The target is a Toprim domain-containing protein from Candidatus Altarchaeota, and the binder is a nanobody. Residues are numbered sequentially along each chain.

Target sequence: MGAMKDKQDILEEFLESLDCPIIVEGRRDAEALMKLDVDEGDIVVLNKGQSLLETVEALQDCSEVIILTDMDRAGKVLRKKLLKMMGAYGIHEKRRPRELFSQLRLSHVEGL

Starting nanobody, the first baseline: EVQLVESGGGLVQAGGSLRLSCVASGILASNVLMAWYRQPPGNERDWVATIKRDRTKYADSVKGRFTVSRDNAKNTLYLQMNSLEPEDTATYYCWDLNINIWGQGTLVTVSS

Co-folded model of the target and the binder:
């Protein structure tokens, strides 16, 4: 039953869903994912000022990427900017991992 | 902290070849997801190539002429540039996307 899923089940499904590049806001977010055995090579640490477009350009061979910017207002703004740029390159967001992350009631990936 | 240092740039005649190196120093980076960019004089930086693990993707303008490779024992990423054209003149940068670190660049000048 979905309403009775416990936190461990959600975390397991979240980790299993991480099968394409994962954009995070900072190195501490990347460290948190690596402690949970996410491959460092799948993690992309965002350069928030200058290089959002360059990040997207470098990933243009990918059909899907995961966006795990912070769940606060600033992180949601970053996600919206990324989605707009990704659209120009035909890169789609894999949304399920962010949806599962939001069910963990954490504000940022570092909190894992 | 990790630094990336590019080298191997210089003056070369059209039709010639150069091999650029990007050496990681300091704390060992994964070097799993990396890219080459170039900035022609007076222009914005352009994507050249991305390597993820063993897979590479190239900009159309360099396909068949440029090859990315790596030597993990030396923490070095290479860009072999063949059949150089004057429009390849640029400062070439390497970028480690996993930790969001750029090198300082190496200048390649291709004379006609």
């Amino acid at each position: 039953m979905g309403a009775m899923k416990d936190k461990q089940d959600i975390l397991e499904e979240f980790l299993e869903s991480l099968d394409c590049p994962i954009i995070v806001e900072g190195r501490r977010d990347a460290e948190a994912l690596m402690k949970l055995d996410v491959d460092e090579g799948d993690i992309v640490v965002l350069n928030k000022g200058q290089s959002l477009l360059e990040t997207v350009e470098a990933l243009q061979d990918c059909s899907e990427v995961i966006i795990l910017t912070d769940m606060d207002r600033a992180g949601k703004v970053l996600r919206k900017k990324l989605l707009k740029m990704m659209g120009a390159y035909g890169i789609h967001e894999k949304r399920r991992p962010r949806e599962l992350f939001s069910q963990l009631r954490l504000s940022h990936v570092e909190g894992l | 902290e990790v630094q990336l240092v590019e080298s191997g740039g210089g003056l070369v005649q059209a039709g010639g070849s150069l091999r650029l190196s990007c050496v990681a120093s300091g704390i060992l980076a994964s070097n799993v997801l990396m890219a080459w960019y170039r900035q022609p004089p007076g222009n914005e930086r352009d994507w050249v190539a991305t390597i993820k693990r063993d897979r590479t993707k190239y900009a159309d303008s360099v396909k068949g002429r440029f090859t990315v490779s790596r030597d993990n024992a030396k923490n070095t990423l290479y860009l072999q540039m063949n059949s150089l054209e004057p429009e390849d003149t640029a400062t070439y940068y390497c970028w480690d996307l996993n930790i969001n670190i750029w090198g300082q660049g190496t200048l390649v000048t291709v004379s006609s």

Every structure and binding outcome here was computed, the outcomes from predicted interface scores, and nothing has been measured in the lab.

Round 1: S30G/N98D

What happens if the nanobody's S30, in CDR1, becomes glycine while N98, in CDR3, becomes aspartate?

Prediction: binding is reduced, and the baseline stays as it was. The model cannot settle on a placement for the binder before or after the mutations, so there are no dependable contacts to compare. S30G removes a small polar side chain and N98D adds a negative charge, but neither can be singled out as the cause.

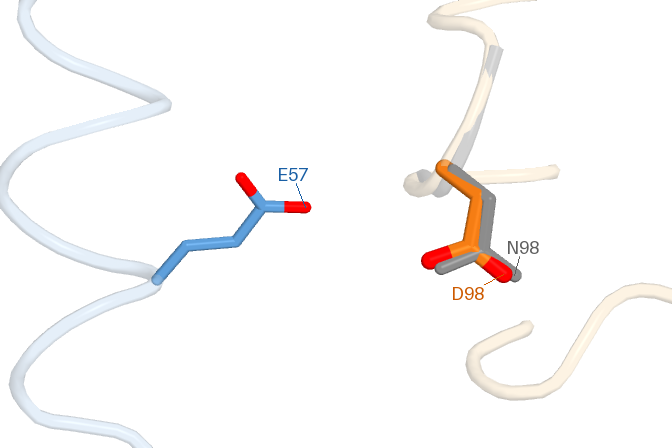
The N98D mutation near target residue E57, with the old side chain in gray, the new one in orange and the target in blue. Throughout, dashed lines are the polar contacts of just the one model drawn; only those that persist from model to model count as bonds in the text.

Round 2: W95T/N100T

Both mutations fall in CDR3 of the unchanged starting design. Can threonine stand in for a large aromatic residue at 95 and for asparagine at 100?

Prediction: a loss in binding, so the starting design remains the baseline. Neither version docks in a way that can be trusted, and the contacts therefore offer no explanation. Trading tryptophan for threonine does give up a broad aromatic surface, which may have contributed, but the two mutations were not tested apart.

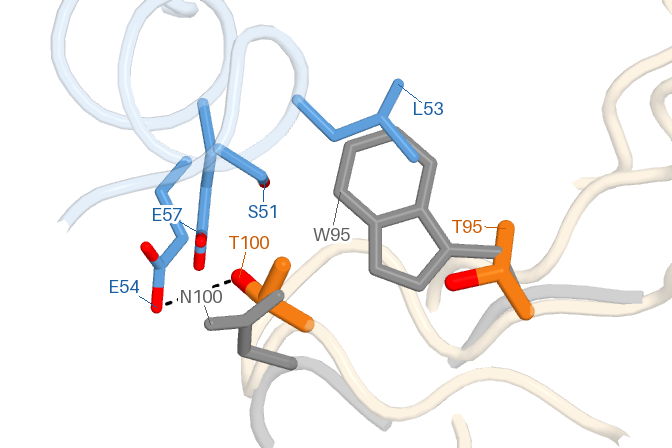
W95T and N100T beside target residues S51, L53, E54 and E57.

Round 3: R53N/L97E

Here the binder's R53, in CDR2, becomes asparagine, and L97, in CDR3, becomes glutamate. How does the interface take a lost positive charge and a new negative one?

Prediction: computed binding goes down, and the baseline is kept. The placement is still uncertain on both sides of the comparison. The pair makes the binder more negative overall, which could hurt against acidic parts of the target, though no modelled contact confirms it.

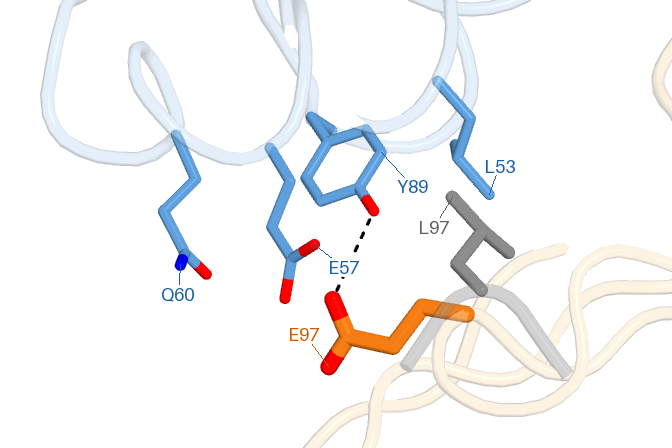
The L97E mutation near target residues L53, E57, Q60 and Y89.

Round 4: K52Y

One mutation this time, in CDR2: lysine 52 becomes tyrosine. Does an aromatic ring with a hydroxyl serve better than a long, charged chain?

Prediction: a large gain, and K52Y joins the baseline. Lysine had no reliably placed partners. In the new model, Y52 rests against the target's P21 and C62 and hydrogen-bonds to D42. Tyrosine probably suits this spot because it offers a flat nonpolar surface and a polar group in one side chain.

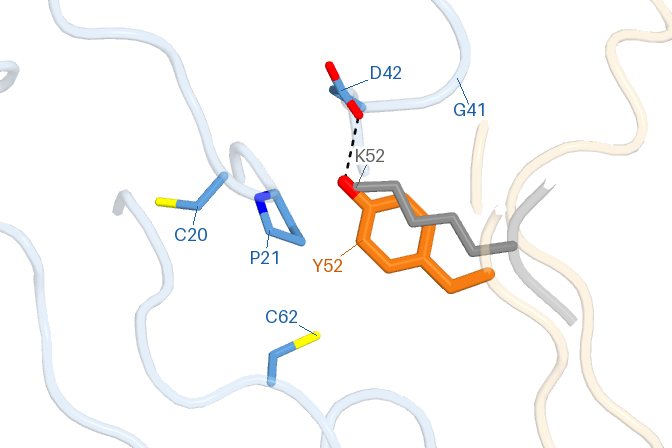
K52Y among target residues C20, P21, G41, D42 and C62.

Round 5: N98A

Starting from the design with Y52, N98 in CDR3 is cut back to alanine. How much does the asparagine side chain matter?

Prediction: binding is reduced, so N98 stays. In the baseline, its side chain hydrogen-bonds to the target's backbone at E40, G41 and I43 and packs against E40 and G41. A98 makes only light contact with A30, E40, I43 and V45. The likeliest reason is the loss of those hydrogen bonds, which alanine's side chain cannot form. Binder residues S30 and K57 also lose contacts, with E40 and Q60 respectively.

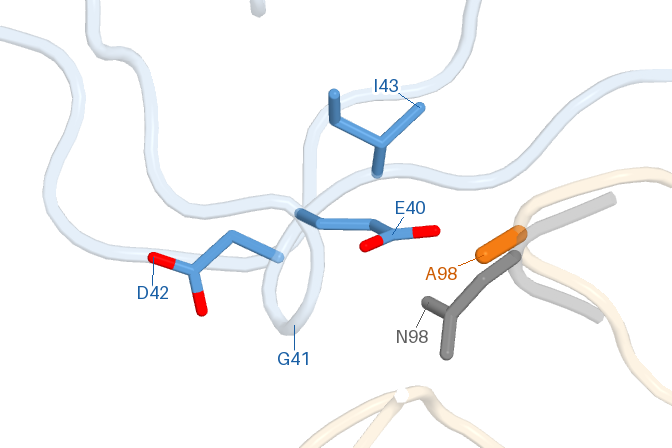
N98A beside target residues E40, G41, D42 and I43.

Round 6: N98D/N100F

Two CDR3 asparagines change together: N98 to aspartate and N100 to phenylalanine. Can the loop accept an acid and a bulky ring?

Prediction: a loss, with the baseline unchanged. The binder shifts to a different pose. D98 finds no lasting partner, while F100 merely brushes the target's K84. Before, N100 packed on V45 and N47 and its side chain hydrogen-bonded to the backbone of L46. Both asparagines thus lose their polar contacts, a plausible reason for the drop, but the shares of the two mutations are unknown.

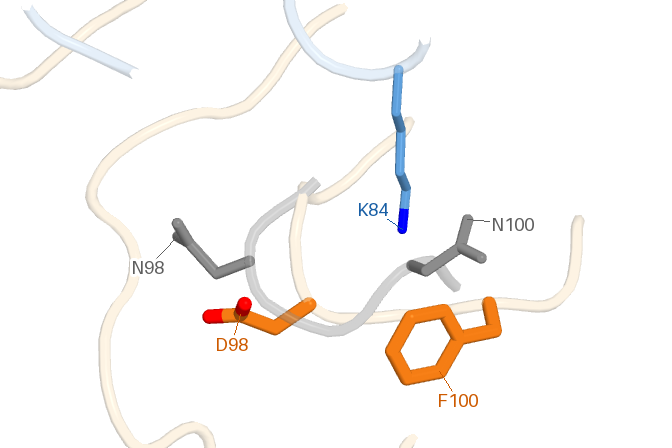
N98D and N100F in the new pose, with target residue K84.

Round 7: L33D/I99T

L33 in CDR1 becomes aspartate, and I99 in CDR3 becomes threonine. What do two more polar side chains do in place of two greasy ones?

Prediction: binding is strongly reduced, and both original residues stay. The baseline's L33 packs on the target's L59, while I99 uses its backbone to hydrogen-bond to R27. With the pair in place, the model no longer finds a reliable docking. A charged aspartate is probably a poor match for a nonpolar neighbor such as L59, although the effect of I99T cannot be separated out.

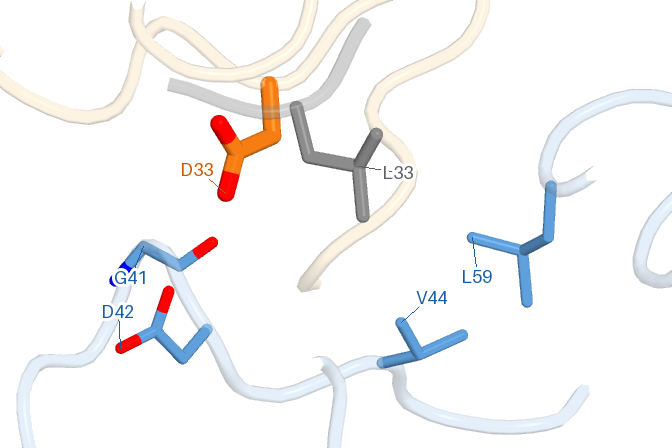
L33D laid onto the earlier pose, near target residues G41, D42, V44 and L59.

Round 8: S30A/L33G

Both mutations shrink CDR1 side chains: S30 to alanine and L33 to glycine. Is there room to trim here?

Prediction: a large loss, leaving the baseline alone. S30 had packed against the target's E40 and L33 against L59, and the trimmed binder has no dependable placement. Glycine has no side chain with which to cover L59, so lost nonpolar contact is a reasonable inference, but the pair was only tested together.

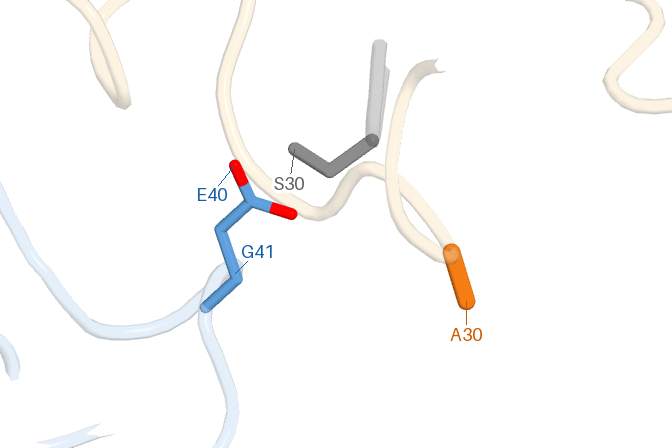
S30A laid onto the earlier pose, beside target residues E40 and G41.

Round 9: L33I/T50V

These are conservative swaps by shape: L33 in CDR1 to isoleucine, and T50 in CDR2 to valine. Does similar size mean similar behavior?

Prediction: computed binding goes down sharply, and the baseline holds. T50's side chain hydrogen-bonds to the target's backbone at A58 and also packs there. Valine nearly matches threonine in size but cannot make that hydrogen bond, which may be part of the trouble. Isoleucine is still nonpolar, so polarity does not explain any harm it does. The modelled pose is again unreliable.

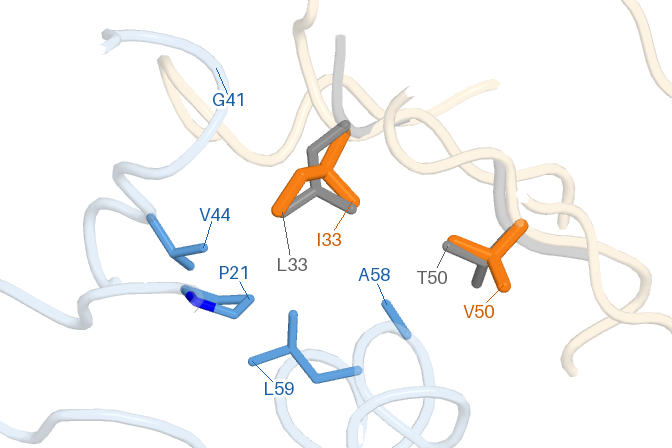
L33I and T50V near target residues P21, G41, V44, A58 and L59.

Round 10: I99V

I99 in CDR3 becomes valine, a slightly smaller side chain of the same nonpolar kind. Will so small a change register?

Prediction: a large loss, so I99 is kept. The listed contact is the same before and after: a hydrogen bond from the backbone of residue 99 to the target's R27. The contacts therefore do not explain the result.

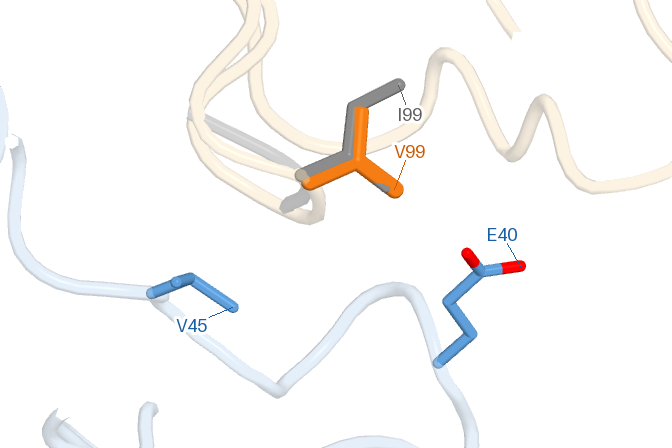
I99V near target residues E40 and V45.

Round 11: R53G/N98D

R53 in CDR2 becomes glycine, and N98 in CDR3 becomes aspartate. How does the design fare with one positive charge fewer and one negative charge more?

Prediction: binding is greatly reduced, and the baseline stands. R53 forms salt bridges with the target's D39 and D42, while N98 hydrogen-bonds to backbone at E40, G41 and I43. No trustworthy pose remains after the change. Losing a positive charge opposite two aspartates, and adding a negative one close to E40, would both be expected to hurt, but the pair does not show which matters more.

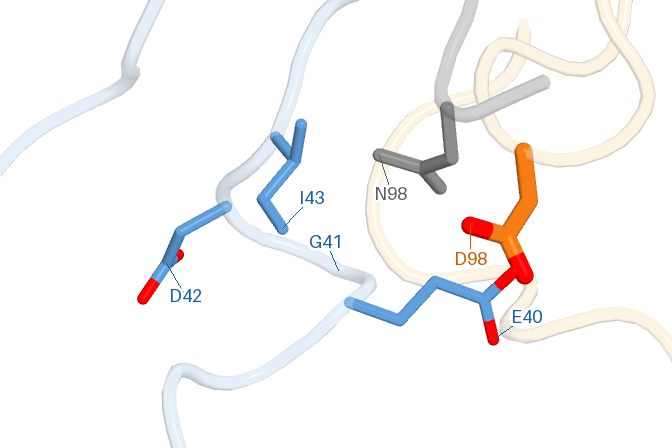
N98D laid onto the earlier pose, with target residues E40, G41, D42 and I43.

Round 12: S30R/Y52R

Arginine goes in twice, at S30 in CDR1 and Y52 in CDR2. Can extra positive charge do the work of serine and tyrosine?

Prediction: a large loss, and neither arginine is carried forward. R30 finds no stable partner. R52 still packs on the target's P21 but loses C62 and the hydrogen bond to D42. Elsewhere, L33 lets go of L59 and R55 loses its salt bridge with D61. Positive charge alone does not seem to replace tyrosine's aromatic surface, although S30R may share the blame.

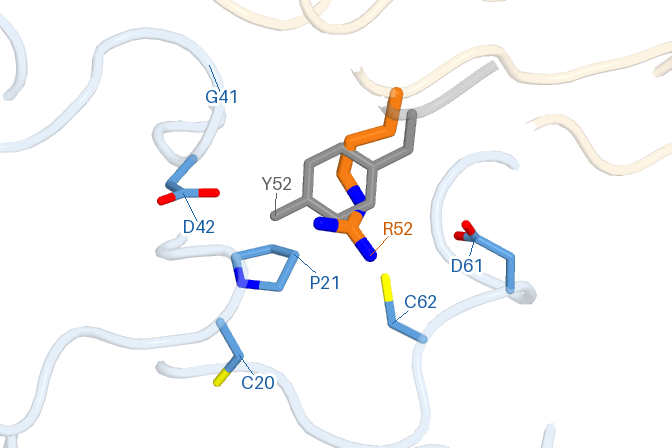
Y52R beside target residues C20, P21, G41, D42, D61 and C62.

Round 13: V32R/I99V

V32 in CDR1 becomes arginine, and I99V returns alongside it. Does the new partner change the picture?

Prediction: binding is improved, and both mutations enter the baseline. V32 had packed on the target's G41; R32 instead forms a salt bridge with E40. V99 keeps the backbone hydrogen bond to R27. Since I99V alone was predicted to be far worse, the gain depends on having R32 present, and pairing opposite charges is the likely reason.

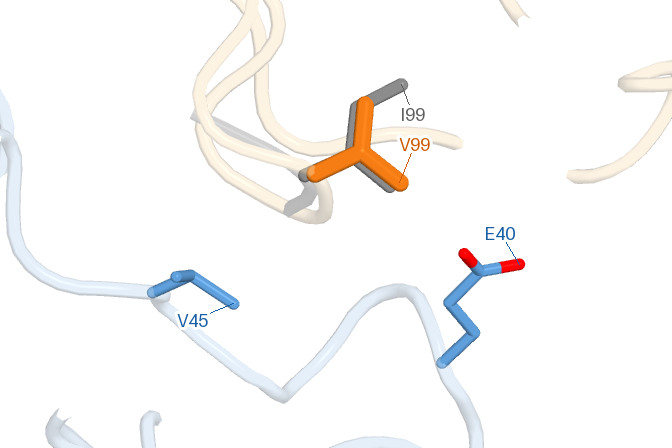
I99V near target residues E40 and V45, in the design that also carries V32R.

Round 14: L33M

In the new baseline, L33 in CDR1 becomes methionine, which is longer and more flexible but still nonpolar. Does the extra reach count?

Prediction: binding is essentially unchanged, so L33 stays for now. Leucine packs on the target's L59, while M33 touches P21 and V44 as well. The added contacts bring no clear predicted benefit, perhaps because both side chains already satisfy the same nonpolar need.

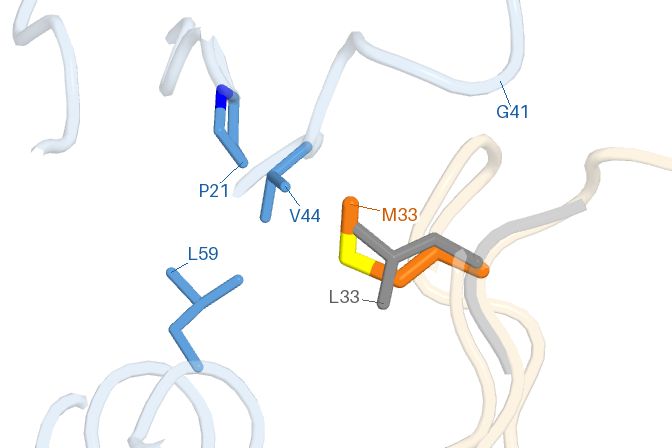
L33M among target residues P21, G41, V44 and L59.

Round 15: L33M/N98A

The same L33M is now joined by N98A in CDR3, again on the baseline with R32 and V99. What does the combination do?

Prediction: a gain, and both mutations are carried forward. M33 again reaches P21, V44 and L59. A98 gives up the asparagine's hydrogen bonds for glancing contact with target residues including M34 and E40. Meanwhile A29 packs on E40, the backbone of N100 hydrogen-bonds to R27, and W102 hydrogen-bonds to N47. L33M alone made no clear difference, so the gain needs N98A, yet N98A was harmful in an earlier baseline. Its effect appears to depend on the surrounding residues; the new contacts nearby may compensate, but they do not prove why.

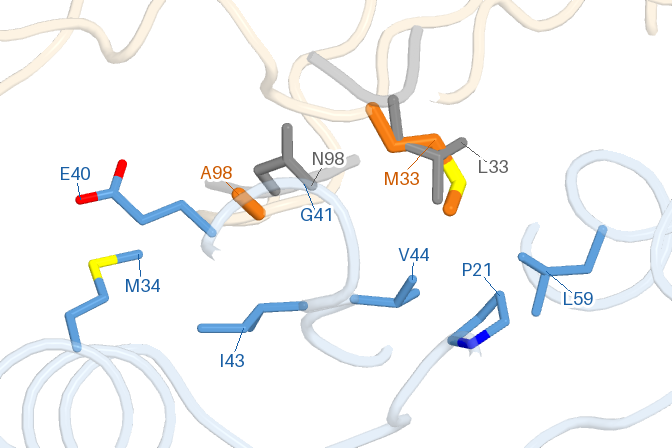
L33M and N98A beside target residues P21, M34, E40, G41, I43, V44 and L59.

Round 16: Y52N/R55L

Two CDR2 residues change: Y52 to asparagine and R55 to leucine. Can the loop manage without its ring and one of its charges?

Prediction: computed binding falls a long way, and the baseline is retained. Y52's contacts with P21, C62 and D42 shrink to a slight touch on G41, and L55 cannot replace R55's salt bridge with D61. A new salt bridge from the binder's E1 to the target's R27 does not make up for this. Losing both aromatic surface and charge pairing fits the result, without dividing the blame.

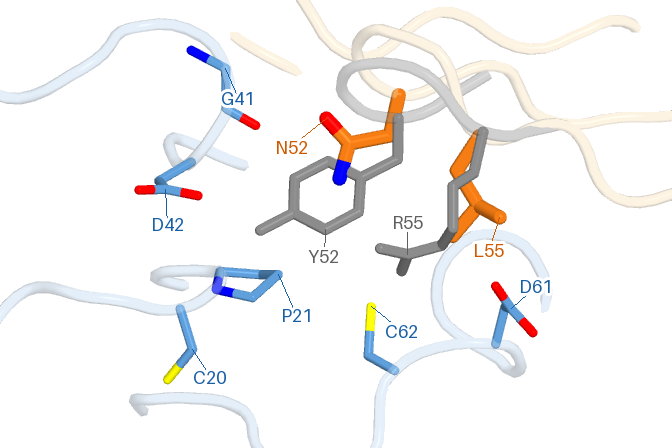
Y52N and R55L near target residues C20, P21, G41, D42, D61 and C62.

Round 17: R32Y

R32 in CDR1 becomes tyrosine. Tyrosine serves well at 52; does it serve here too?

Prediction: a large loss, so R32 stays. Y32 packs on the target's M34 and E40 but cannot form the salt bridge that arginine makes with E40. K57 gains a salt bridge with D61, while W102 loses its hydrogen bond to N47. The missing charge pair is the most likely reason.

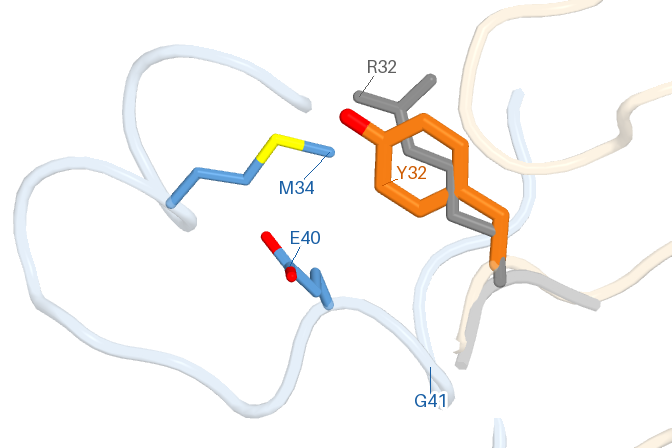
R32Y beside target residues M34, E40 and G41.

The best design overall is the baseline set in round 15, carrying V32R, L33M, K52Y, N98A and I99V. Its predicted binding is far better than the starting design's.

Final sequence: EVQLVESGGGLVQAGGSLRLSCVASGILASNRMMAWYRQPPGNERDWVATIYRDRTKYADSVKGRFTVSRDNAKNTLYLQMNSLEPEDTATYYCWDLAVNIWGQGTLVTVSS

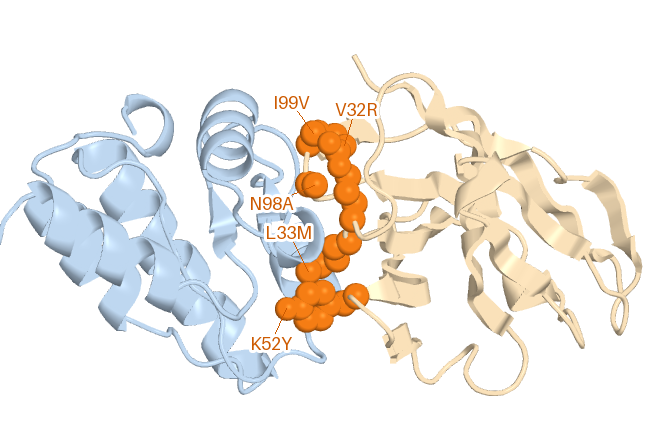
The whole modelled complex, with the target in pale blue, the nanobody in pale orange and the side chains changed from the start as orange spheres.

What this target wants from a binder

The predictions favor a binder that pairs positive charge with the target's acidic residues and sets nonpolar or aromatic surface between them. At position 52, tyrosine is the clearest choice: it covers P21 and C62 while reaching D42. Lysine does far worse there, and arginine and asparagine also appear in losing designs, though each came with a second mutation.

Position 32 favors arginine, opposite E40; tyrosine in its place is predicted to be much weaker. R53 and R55 seem worth keeping for their salt bridges with D42 and D61, although their replacements were only tested in pairs. Position 33 wants a flexible nonpolar side chain, leucine or methionine, against L59. Aspartate, glycine and isoleucine all appear there in losing pairs, so the case against each is suggestive. T50 is best left alone for its hydrogen bond to the backbone of A58, with the same caution.

In CDR3, the final model also relies on W95 against N47, E54 and T55, and on N100 near R27, V45 and L46. Positions 98 and 99 depend on context: alanine and valine are harmful in one baseline and part of a gain in another. Aspartate at 98 lost every time it was tried, always with a partner mutation, so new negative charge near E40 is best avoided. The broader lesson is to retest small changes once their neighbors have changed.